# Nanobody replacements against Blumeria CSEP0137

The target is CSEP0137, a putative effector protein from Blumeria.

Target sequence: MKLLHQASIIAFLCHLVTVSATRHYVCPQGKTFEEEYIEGLRDDVIYRRQTLLRVIGVHDTRPLYEIENVTVGSVTHYFVLSIDLPTMAFQVMEKAGDNYLECDLR

Starting nanobody, numbered sequentially along the chain: QVQLVESGGGLVQAGGSLRLSCAASGFTSPILLMAWYRQAPGKEREWVAAIVSDDGKTKYADSVKGRFTISRDNAKNTVYLQMNSLKPEDTAVYYCYVVSEYDYWGQGTQVTVSA

Predicted complex (target, then binder):
Amino acid sequence: MKLLHQASIIAFLCHLVTVSATRHYVCPQGKTFEEEYIEGLRDDVIYRRQTLLRVIGVHDTRPLYEIENVTVGSVTHYFVLSIDLPTMAFQVMEKAGDNYLECDLR
Amino acid sequence: QVQLVESGGGLVQAGGSLRLSCAASGFTSPILLMAWYRQAPGKEREWVAAIVSDDGKTKYADSVKGRFTISRDNAKNTVYLQMNSLKPEDTAVYYCYVVSEYDYWGQGTQVTVSA
């Protein structure tokens, strides 16, 4: 009993440490978002009766949801969640002016 | 207050047709996109068709392409789904979905296709 209990606790803790290593979306301007935070926003869009995020545009069948914005000098950078309605695939992007740049999951 | 009212569902035999309507009201911002989703018992909600408000471009799921037609009356803010050559596999609750400053789901309308 003691040995099995100790082995189970150690194996569980090792998995928690490994799983708890958090990946981030890293945007070109340097802004980061935790992966779990972004997944929560995506789930809110898909499953809520009405999302809390403002839509800032639609590209084809992809609504663009504003996560937040930040102004650096005279330029405002918008961080957006893009969801492809047919597939539910998503991207995190940074919008600066007319340019959309993908944020990479690292 | 935003409202989406679906209508036109019902019971139909395989090979038949139905026309769904979704009337959108109470929007204070432009509607950017309107779409239909469906959910069959025990399955996840799936996208069926969409129409972009500005240019009228349409897209369809492969399972309905050639049989279903999405269209819109911009003056009435109403989207339609013409469903032809219906199959039992098309049986589902059909939901209207509208994207404006926020997005919104309708309450759904039942479509039942009997063999």

All structures and binding outcomes here are computed predictions, and none has been tested by experiment.

## Candidate 1

Mutant p.Glu101Trp; predicted target binding diminished. In the binder's CDR3, Glu101 lies against target Arg54 and forms a backbone-to-backbone hydrogen bond with target Val55. The tryptophan variant has no reliable pose, so a poor fit of the bulky ring is only a guess. The starting design stays.

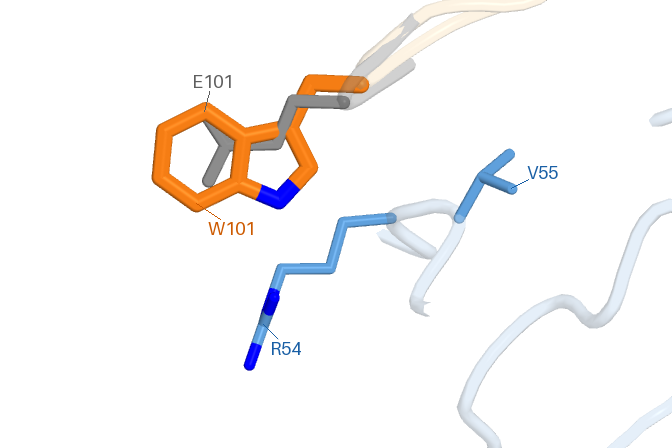
p.Glu101Trp beside target Arg54 and Val55, with the old side chain gray, the new one orange and target residues blue. These views use one predicted model apiece and draw its polar contacts as dashes; the text goes by what most predictions agree on, which may be fewer bonds.

## Candidate 2

p.Tyr102Gly: predicted binding deteriorates versus the starting design. CDR3 Tyr102 rests along a target loop at Leu52, Leu53 and Arg54. Glycine removes that aromatic surface and may loosen the backbone. The model cannot place this variant with confidence, and it is dropped.

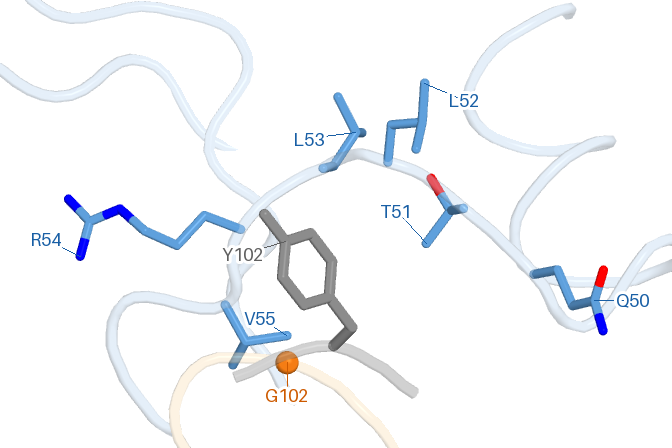
p.Tyr102Gly with the target loop from Gln50 to Val55.

## Candidate 3

Predicted binding after p.Tyr102Ser is weaker. Again no dependable pose emerges, and tyrosine stays. Serine has a hydroxyl and is less flexible than glycine, so the shared problem is probably loss of the ring that covers the target loop.

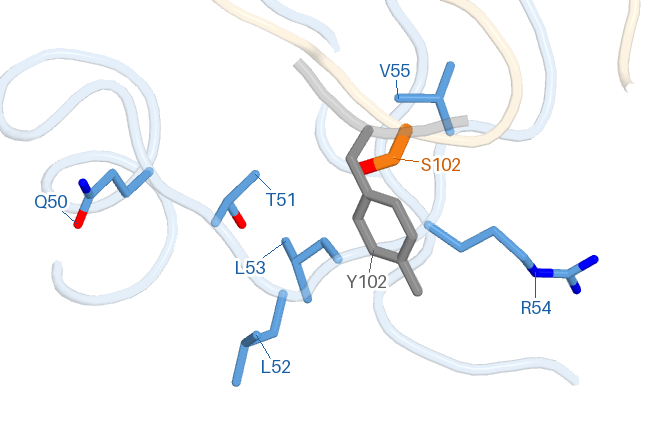
p.Tyr102Ser with target residues Gln50 through Val55.

## Candidate 4

Mutant p.Glu101Asp; predicted target binding enhanced. The shorter acid gives up contact with target Arg54 but keeps the backbone bond to target Val55, while binder Val99 now reaches target Val58. A compact residue may let CDR3 settle more closely against these nonpolar side chains. This becomes the best design so far.

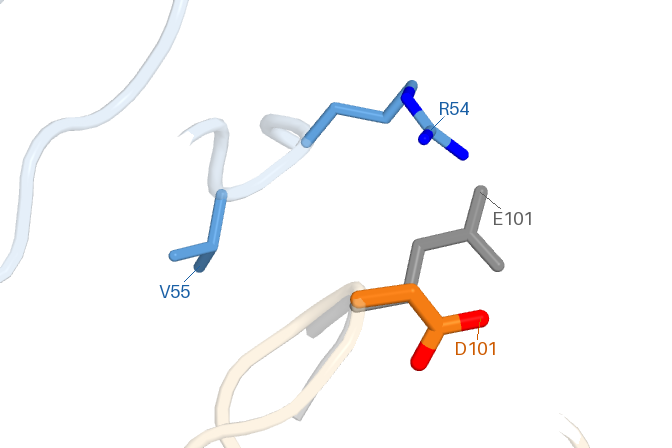
p.Glu101Asp near target Arg54 and Val55.

## Candidate 5

p.Asp55Ser + p.Lys59Tyr: predicted binding improves over the best design so far. In CDR2, Tyr59 exchanges lysine's salt bridge to target Asp60 for a hydrogen bond and still touches target Thr61. Binder Val52 also gains contact with that aspartate.

Binder position 55 has no stable contact before or after, though removing its negative charge could ease the approach to an acidic site. Neither replacement can be credited alone, and both are carried forward.

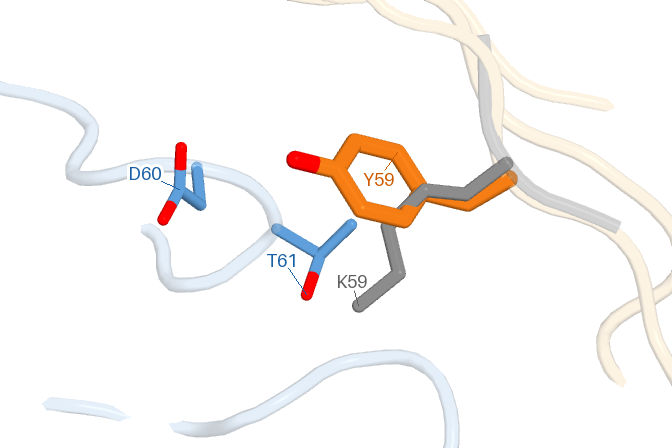
p.Lys59Tyr with target Asp60 and Thr61.

## Candidate 6

Predicted binding after p.Leu33Phe + p.Val52Ile is much weaker. CDR1 Leu33 nestles among target Val58, Thr61 and Leu85, while CDR2 Val52 meets target Asp60. Both replacements add bulk, and the variant has no trustworthy pose. Crowding at either site is plausible, and the pair is discarded.

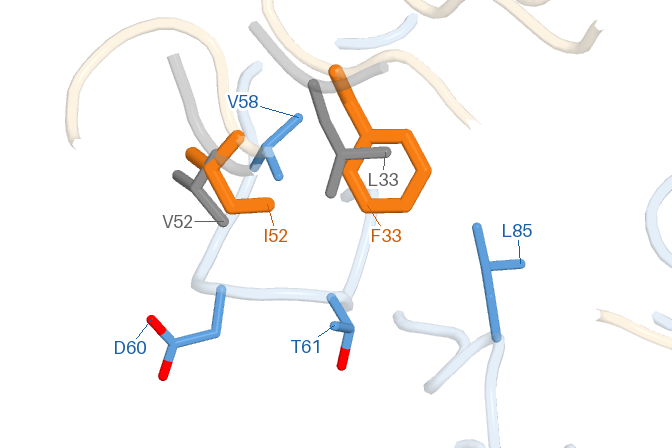
p.Leu33Phe + p.Val52Ile with target Val58, Asp60, Thr61 and Leu85.

## Candidate 7

Mutant p.Pro30Ser; predicted target binding essentially preserved. Neither residue at this CDR1 position engages the target consistently, which fits the neutral result. Proline stays.

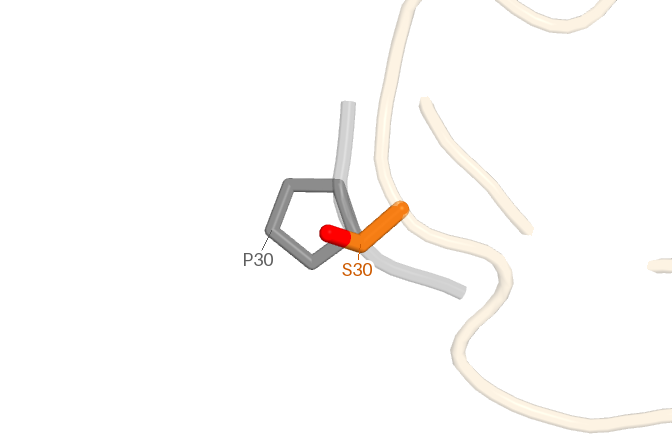
p.Pro30Ser, with no target residue close enough to draw.

## Candidate 8

p.Tyr59Gln + p.Asp103Val: predicted binding deteriorates sharply versus the best design so far. Binder Gln59 loses the hydrogen bond to target Asp60 and only grazes target Thr61. In CDR3, Val103 gains backbone-mediated bonds to target Thr51, but cannot reproduce aspartate's hydrogen bond to target Tyr65.

Framework Tyr37 gains contacts with target Leu85 and Met88, while binder Leu33 and Val99 leave target Val58. The lost side-chain bonds may outweigh the gains, though the replacements cannot be judged separately. Neither is kept.

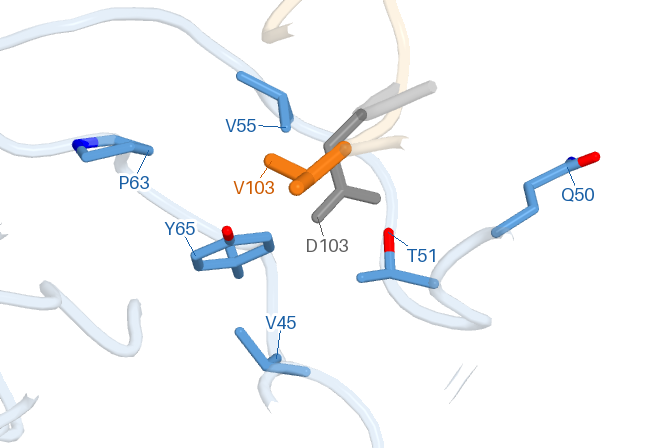
p.Asp103Val with target Thr51, Tyr65 and neighboring residues.

## Candidate 9

Predicted binding after p.Tyr104Lys is weaker. CDR3 position 104 has no persistent target contact with either residue here. The binder framework gains contacts with target Arg49 and Val45, while binder Val99 loses target Val58. Positive charge may be unwelcome near the target's arginine-rich loop, but the contacts give no clear explanation. Tyrosine stays.

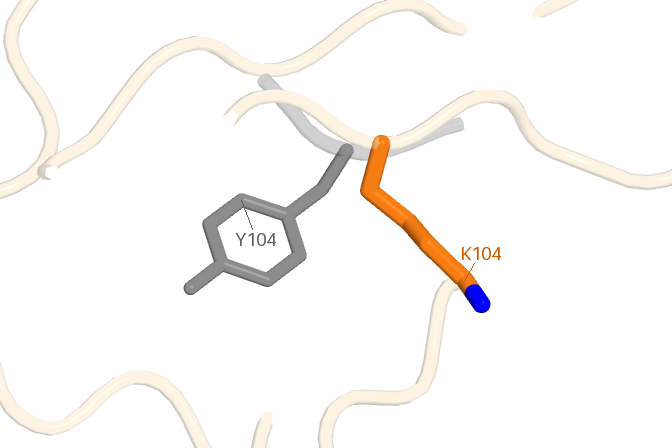
p.Tyr104Lys, with no target residue near enough to show.

## Candidate 10

Mutant p.Leu32Phe; predicted target binding diminished. CDR1 Leu32 touches target Gly57 and Val58, and phenylalanine extends that reach to Val55 and Ile56. However, binder Leu33 loses target Thr61. The ring may gain its wider footprint by displacing this neighbor, and it is not adopted.

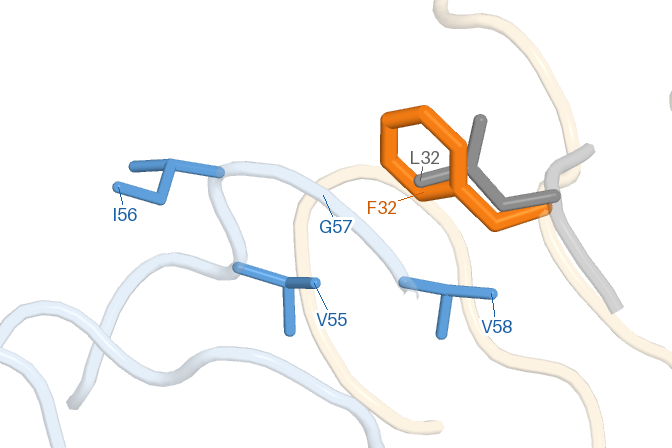
p.Leu32Phe with target Val55, Ile56, Gly57 and Val58.

## Candidate 11

p.Leu32Val + p.Tyr59Phe: predicted binding falls far below that of the best design so far. Binder Val32 keeps target Val58 but no longer reaches Gly57. Binder Phe59 lies against target Asp60 and Thr61 without a hydroxyl to bond to the aspartate.

Binder Lys57 forms a salt bridge to that aspartate, yet binder Leu33 loses target Thr61 and Leu85. The new ion pair apparently cannot offset the losses. Either replacement could be responsible, and both are dropped.

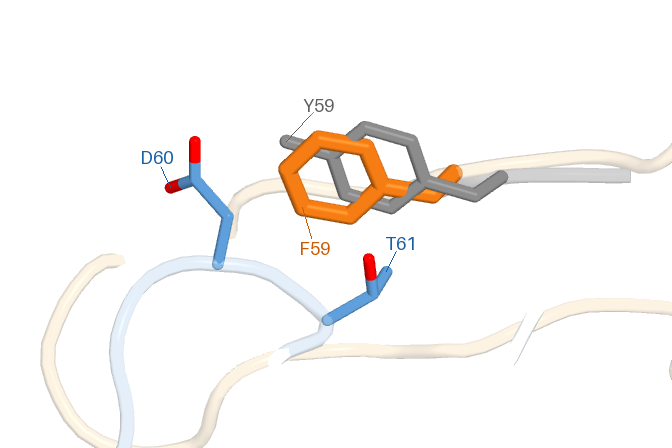
p.Tyr59Phe beside target Asp60 and Thr61.

## Candidate 12

Predicted binding after p.Ser100Met is about the same. Both CDR3 side chains merely brush target Val55, so methionine's extra nonpolar length seems to find no use. Serine stays.

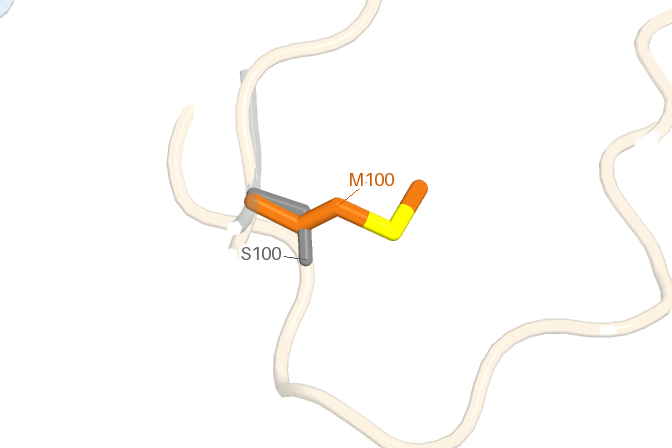
p.Ser100Met, with no target residue within drawing range.

## Candidate 13

Mutant p.Asp103Ser; predicted target binding greatly enhanced. Serine keeps the hydrogen bond and close contact with target Tyr65, and its backbone now bonds to target Thr51. Binder Tyr37 gains a bond to the backbone of target Leu85 and touches Met88, while binder Tyr102 reaches target Gln50. Binder Leu32 and Val99 give up target Gly57 and Val58, respectively.

Similar gains appear with valine in candidate 8, but without the Tyr65 bond and alongside another replacement. A small, neutral hydroxyl side chain plausibly allows close backbone pairing while still satisfying the target tyrosine. This becomes the best design so far.

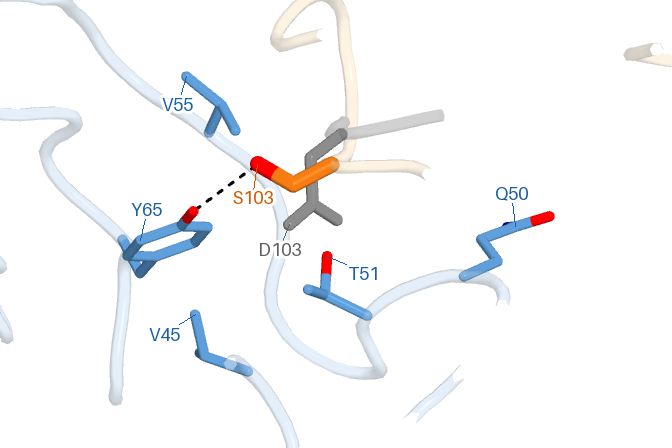
p.Asp103Ser with target Gln50, Thr51, Tyr65 and nearby residues.

## Candidate 14

p.Tyr59Asp + p.Tyr97Glu: predicted binding deteriorates greatly versus the best design so far. Binder Asp59 keeps target Thr61 but loses target Asp60, whose charge would be expected to repel it. CDR3 Glu97 still bonds to target Tyr65 but no longer covers Leu85.

Binder Leu33 and Tyr37 also lose contacts with that leucine, suggesting that charge suits this nonpolar patch poorly. The two effects cannot be separated, and both tyrosines stay.

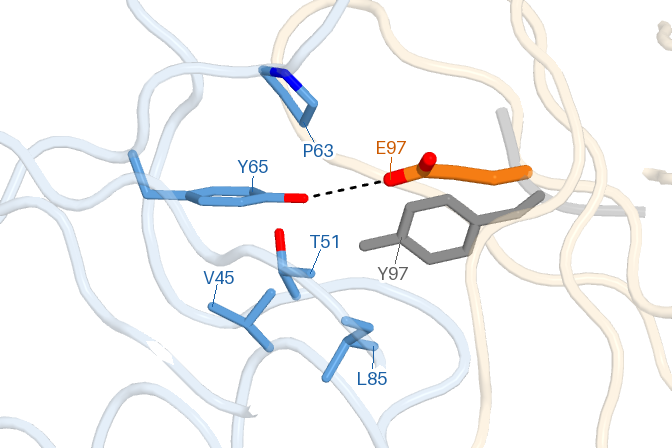
p.Tyr97Glu with target Pro63, Tyr65, Leu85 and their surroundings.

## Candidate 15

Predicted binding after p.Leu32Tyr + p.Leu33Lys is far weaker. Binder Tyr32 touches target Val58 just as leucine does. Binder Lys33 bonds to the backbone of target Thr61, surrendering leucine's snug contacts with Val58, Thr61 and Leu85. Binder Tyr59 also loses its bond to target Asp60. A charge in this largely nonpolar site is the likelier cause, though it is not tested alone. Both leucines stay.

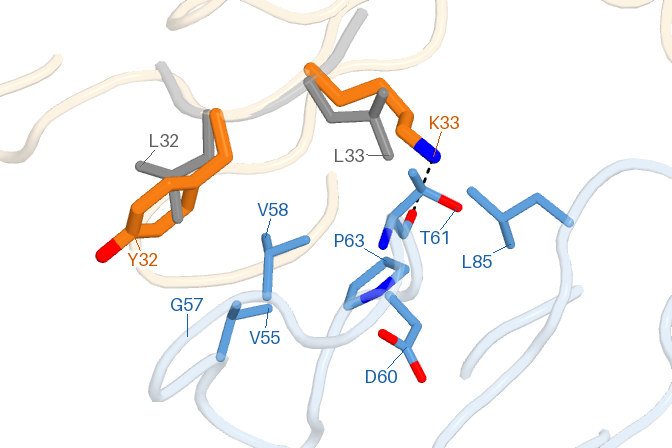
p.Leu32Tyr + p.Leu33Lys with target Val58, Asp60, Thr61 and Leu85.

## Candidate 16

Mutant p.Ser103Tyr + p.Tyr104Arg; predicted target binding greatly diminished. Binder Tyr103 spreads across target Val45, Leu52, Leu53, Val55 and Tyr65 and bonds to the loop's backbone. It loses serine's bond to target Tyr65 and the backbone-to-backbone pairing with Thr51.

Binder Arg104 only skims target Leu52, whereas Tyr104 by now rests against target Gln50. The large ring, the added charge or both may unseat CDR3. The pair is discarded.

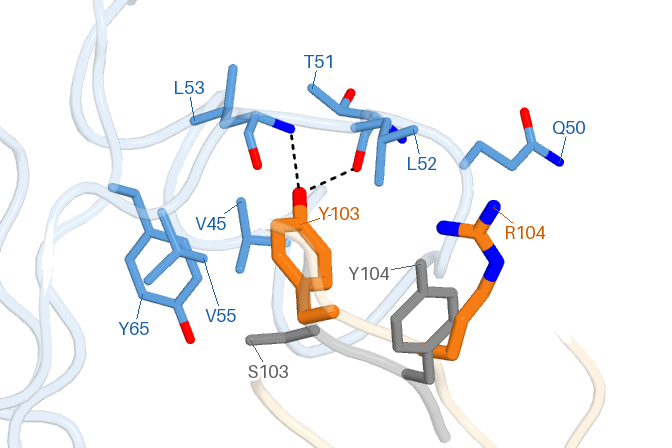
p.Ser103Tyr + p.Tyr104Arg with target Val45, Tyr65 and the loop around Thr51.

## Candidate 17

p.Tyr102Phe: predicted binding holds roughly steady versus the best design so far. Binder Phe102 covers the same target residues, Gln50, Leu52, Leu53 and Arg54. Together with the glycine and serine variants, this suggests that the ring matters and the hydroxyl is dispensable. With no clear gain, tyrosine stays.

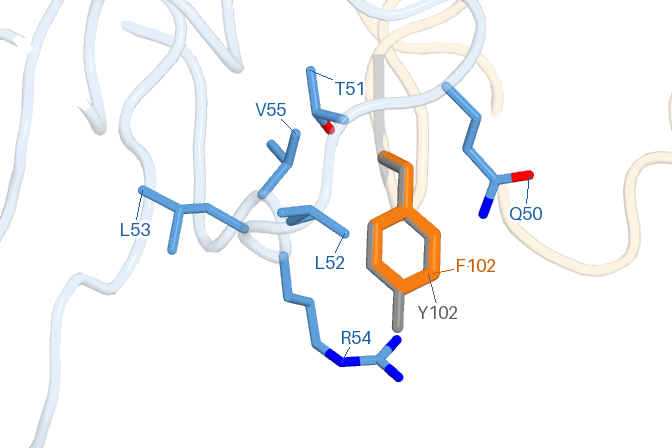
p.Tyr102Phe with the target segment from Gln50 to Val55.

## Candidate 18

Predicted binding after p.Tyr104Phe is much the same. Either binder ring leans on target Gln50, so this hydroxyl also appears to add little. The replacement is not carried forward.

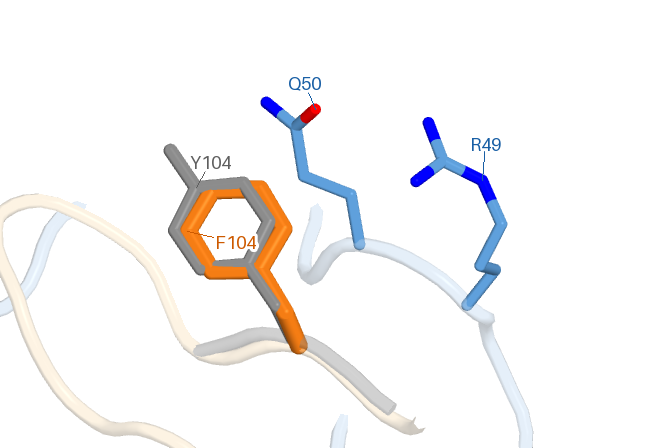
p.Tyr104Phe near target Arg49 and Gln50.

## Candidate 19

Mutant p.Tyr97Met; predicted target binding roughly preserved. Binder Met97 loses the hydrogen bond to target Tyr65 but keeps contact with Leu85. Framework Trp105 shifts from target Arg49 toward the helical Val45 and Ile46. Glutamate in candidate 14 does the reverse at position 97, keeping the bond and losing the leucine, which hints that nonpolar cover matters more. Tyrosine stays.

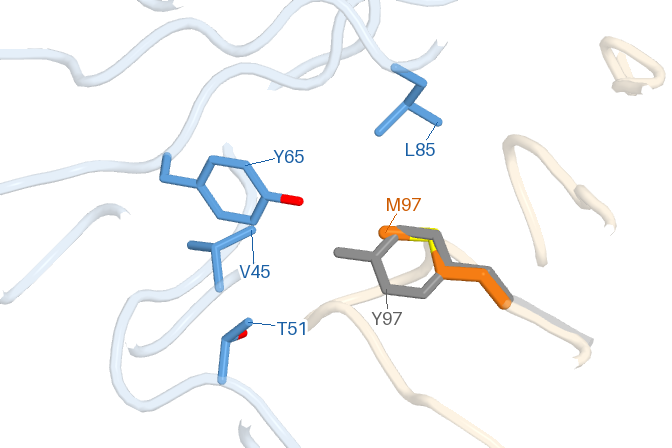
p.Tyr97Met with target Val45, Thr51, Tyr65 and Leu85.

## What the predictions favor

The overall best is candidate 13, carrying p.Asp55Ser + p.Lys59Tyr + p.Glu101Asp + p.Asp103Ser. Its interface is modelled with confidence, and its predicted binding is far stronger than that of the starting design.

Final sequence: QVQLVESGGGLVQAGGSLRLSCAASGFTSPILLMAWYRQAPGKEREWVAAIVSDSGKTYYADSVKGRFTISRDNAKNTVYLQMNSLKPEDTAVYYCYVVSDYSYWGQGTQVTVSA

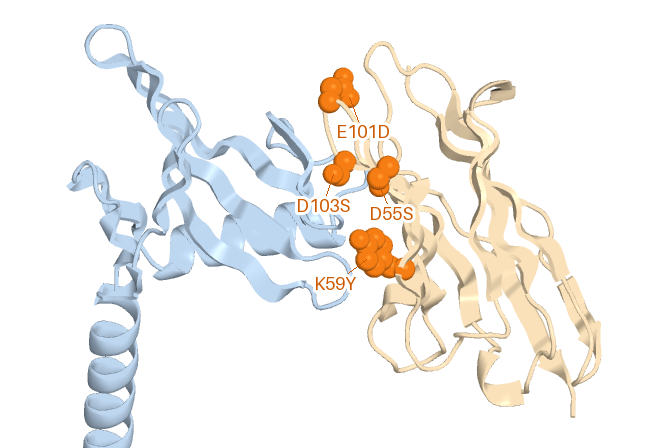
The whole final complex, with the target pale blue, the binder pale orange and side chains that differ from the start shown as orange spheres.

The predictions favor a CDR3 lying close along the target loop, with binder residues 101, 103 and 105 pairing their backbones with target Val55, Thr51 and Arg49. Short aspartate suits position 101, an aromatic ring suits 102, and serine at 103 keeps a bond to target Tyr65. Position 104 accepts tyrosine or phenylalanine.

The target surface around Val58, Pro63 and Leu85 favors nonpolar contact, supplied by binder Leu32, Leu33, Tyr37, Trp47, Val99 and tyrosine or methionine at 97. Beside target Asp60, the best predictions come with binder Tyr59, which offers both a ring and a hydrogen-bond donor, though it is never varied alone.

The predictions disfavor small residues at binder position 102, tryptophan at 101, phenylalanine at 32 and positive charge at 104. Paired replacements suggest, less firmly, avoiding extra bulk at 33, 52 and 103, charge at 33 and 97, and an acid at 59. A wider footprint is not enough to improve predicted binding when it disturbs the close fit of neighboring residues.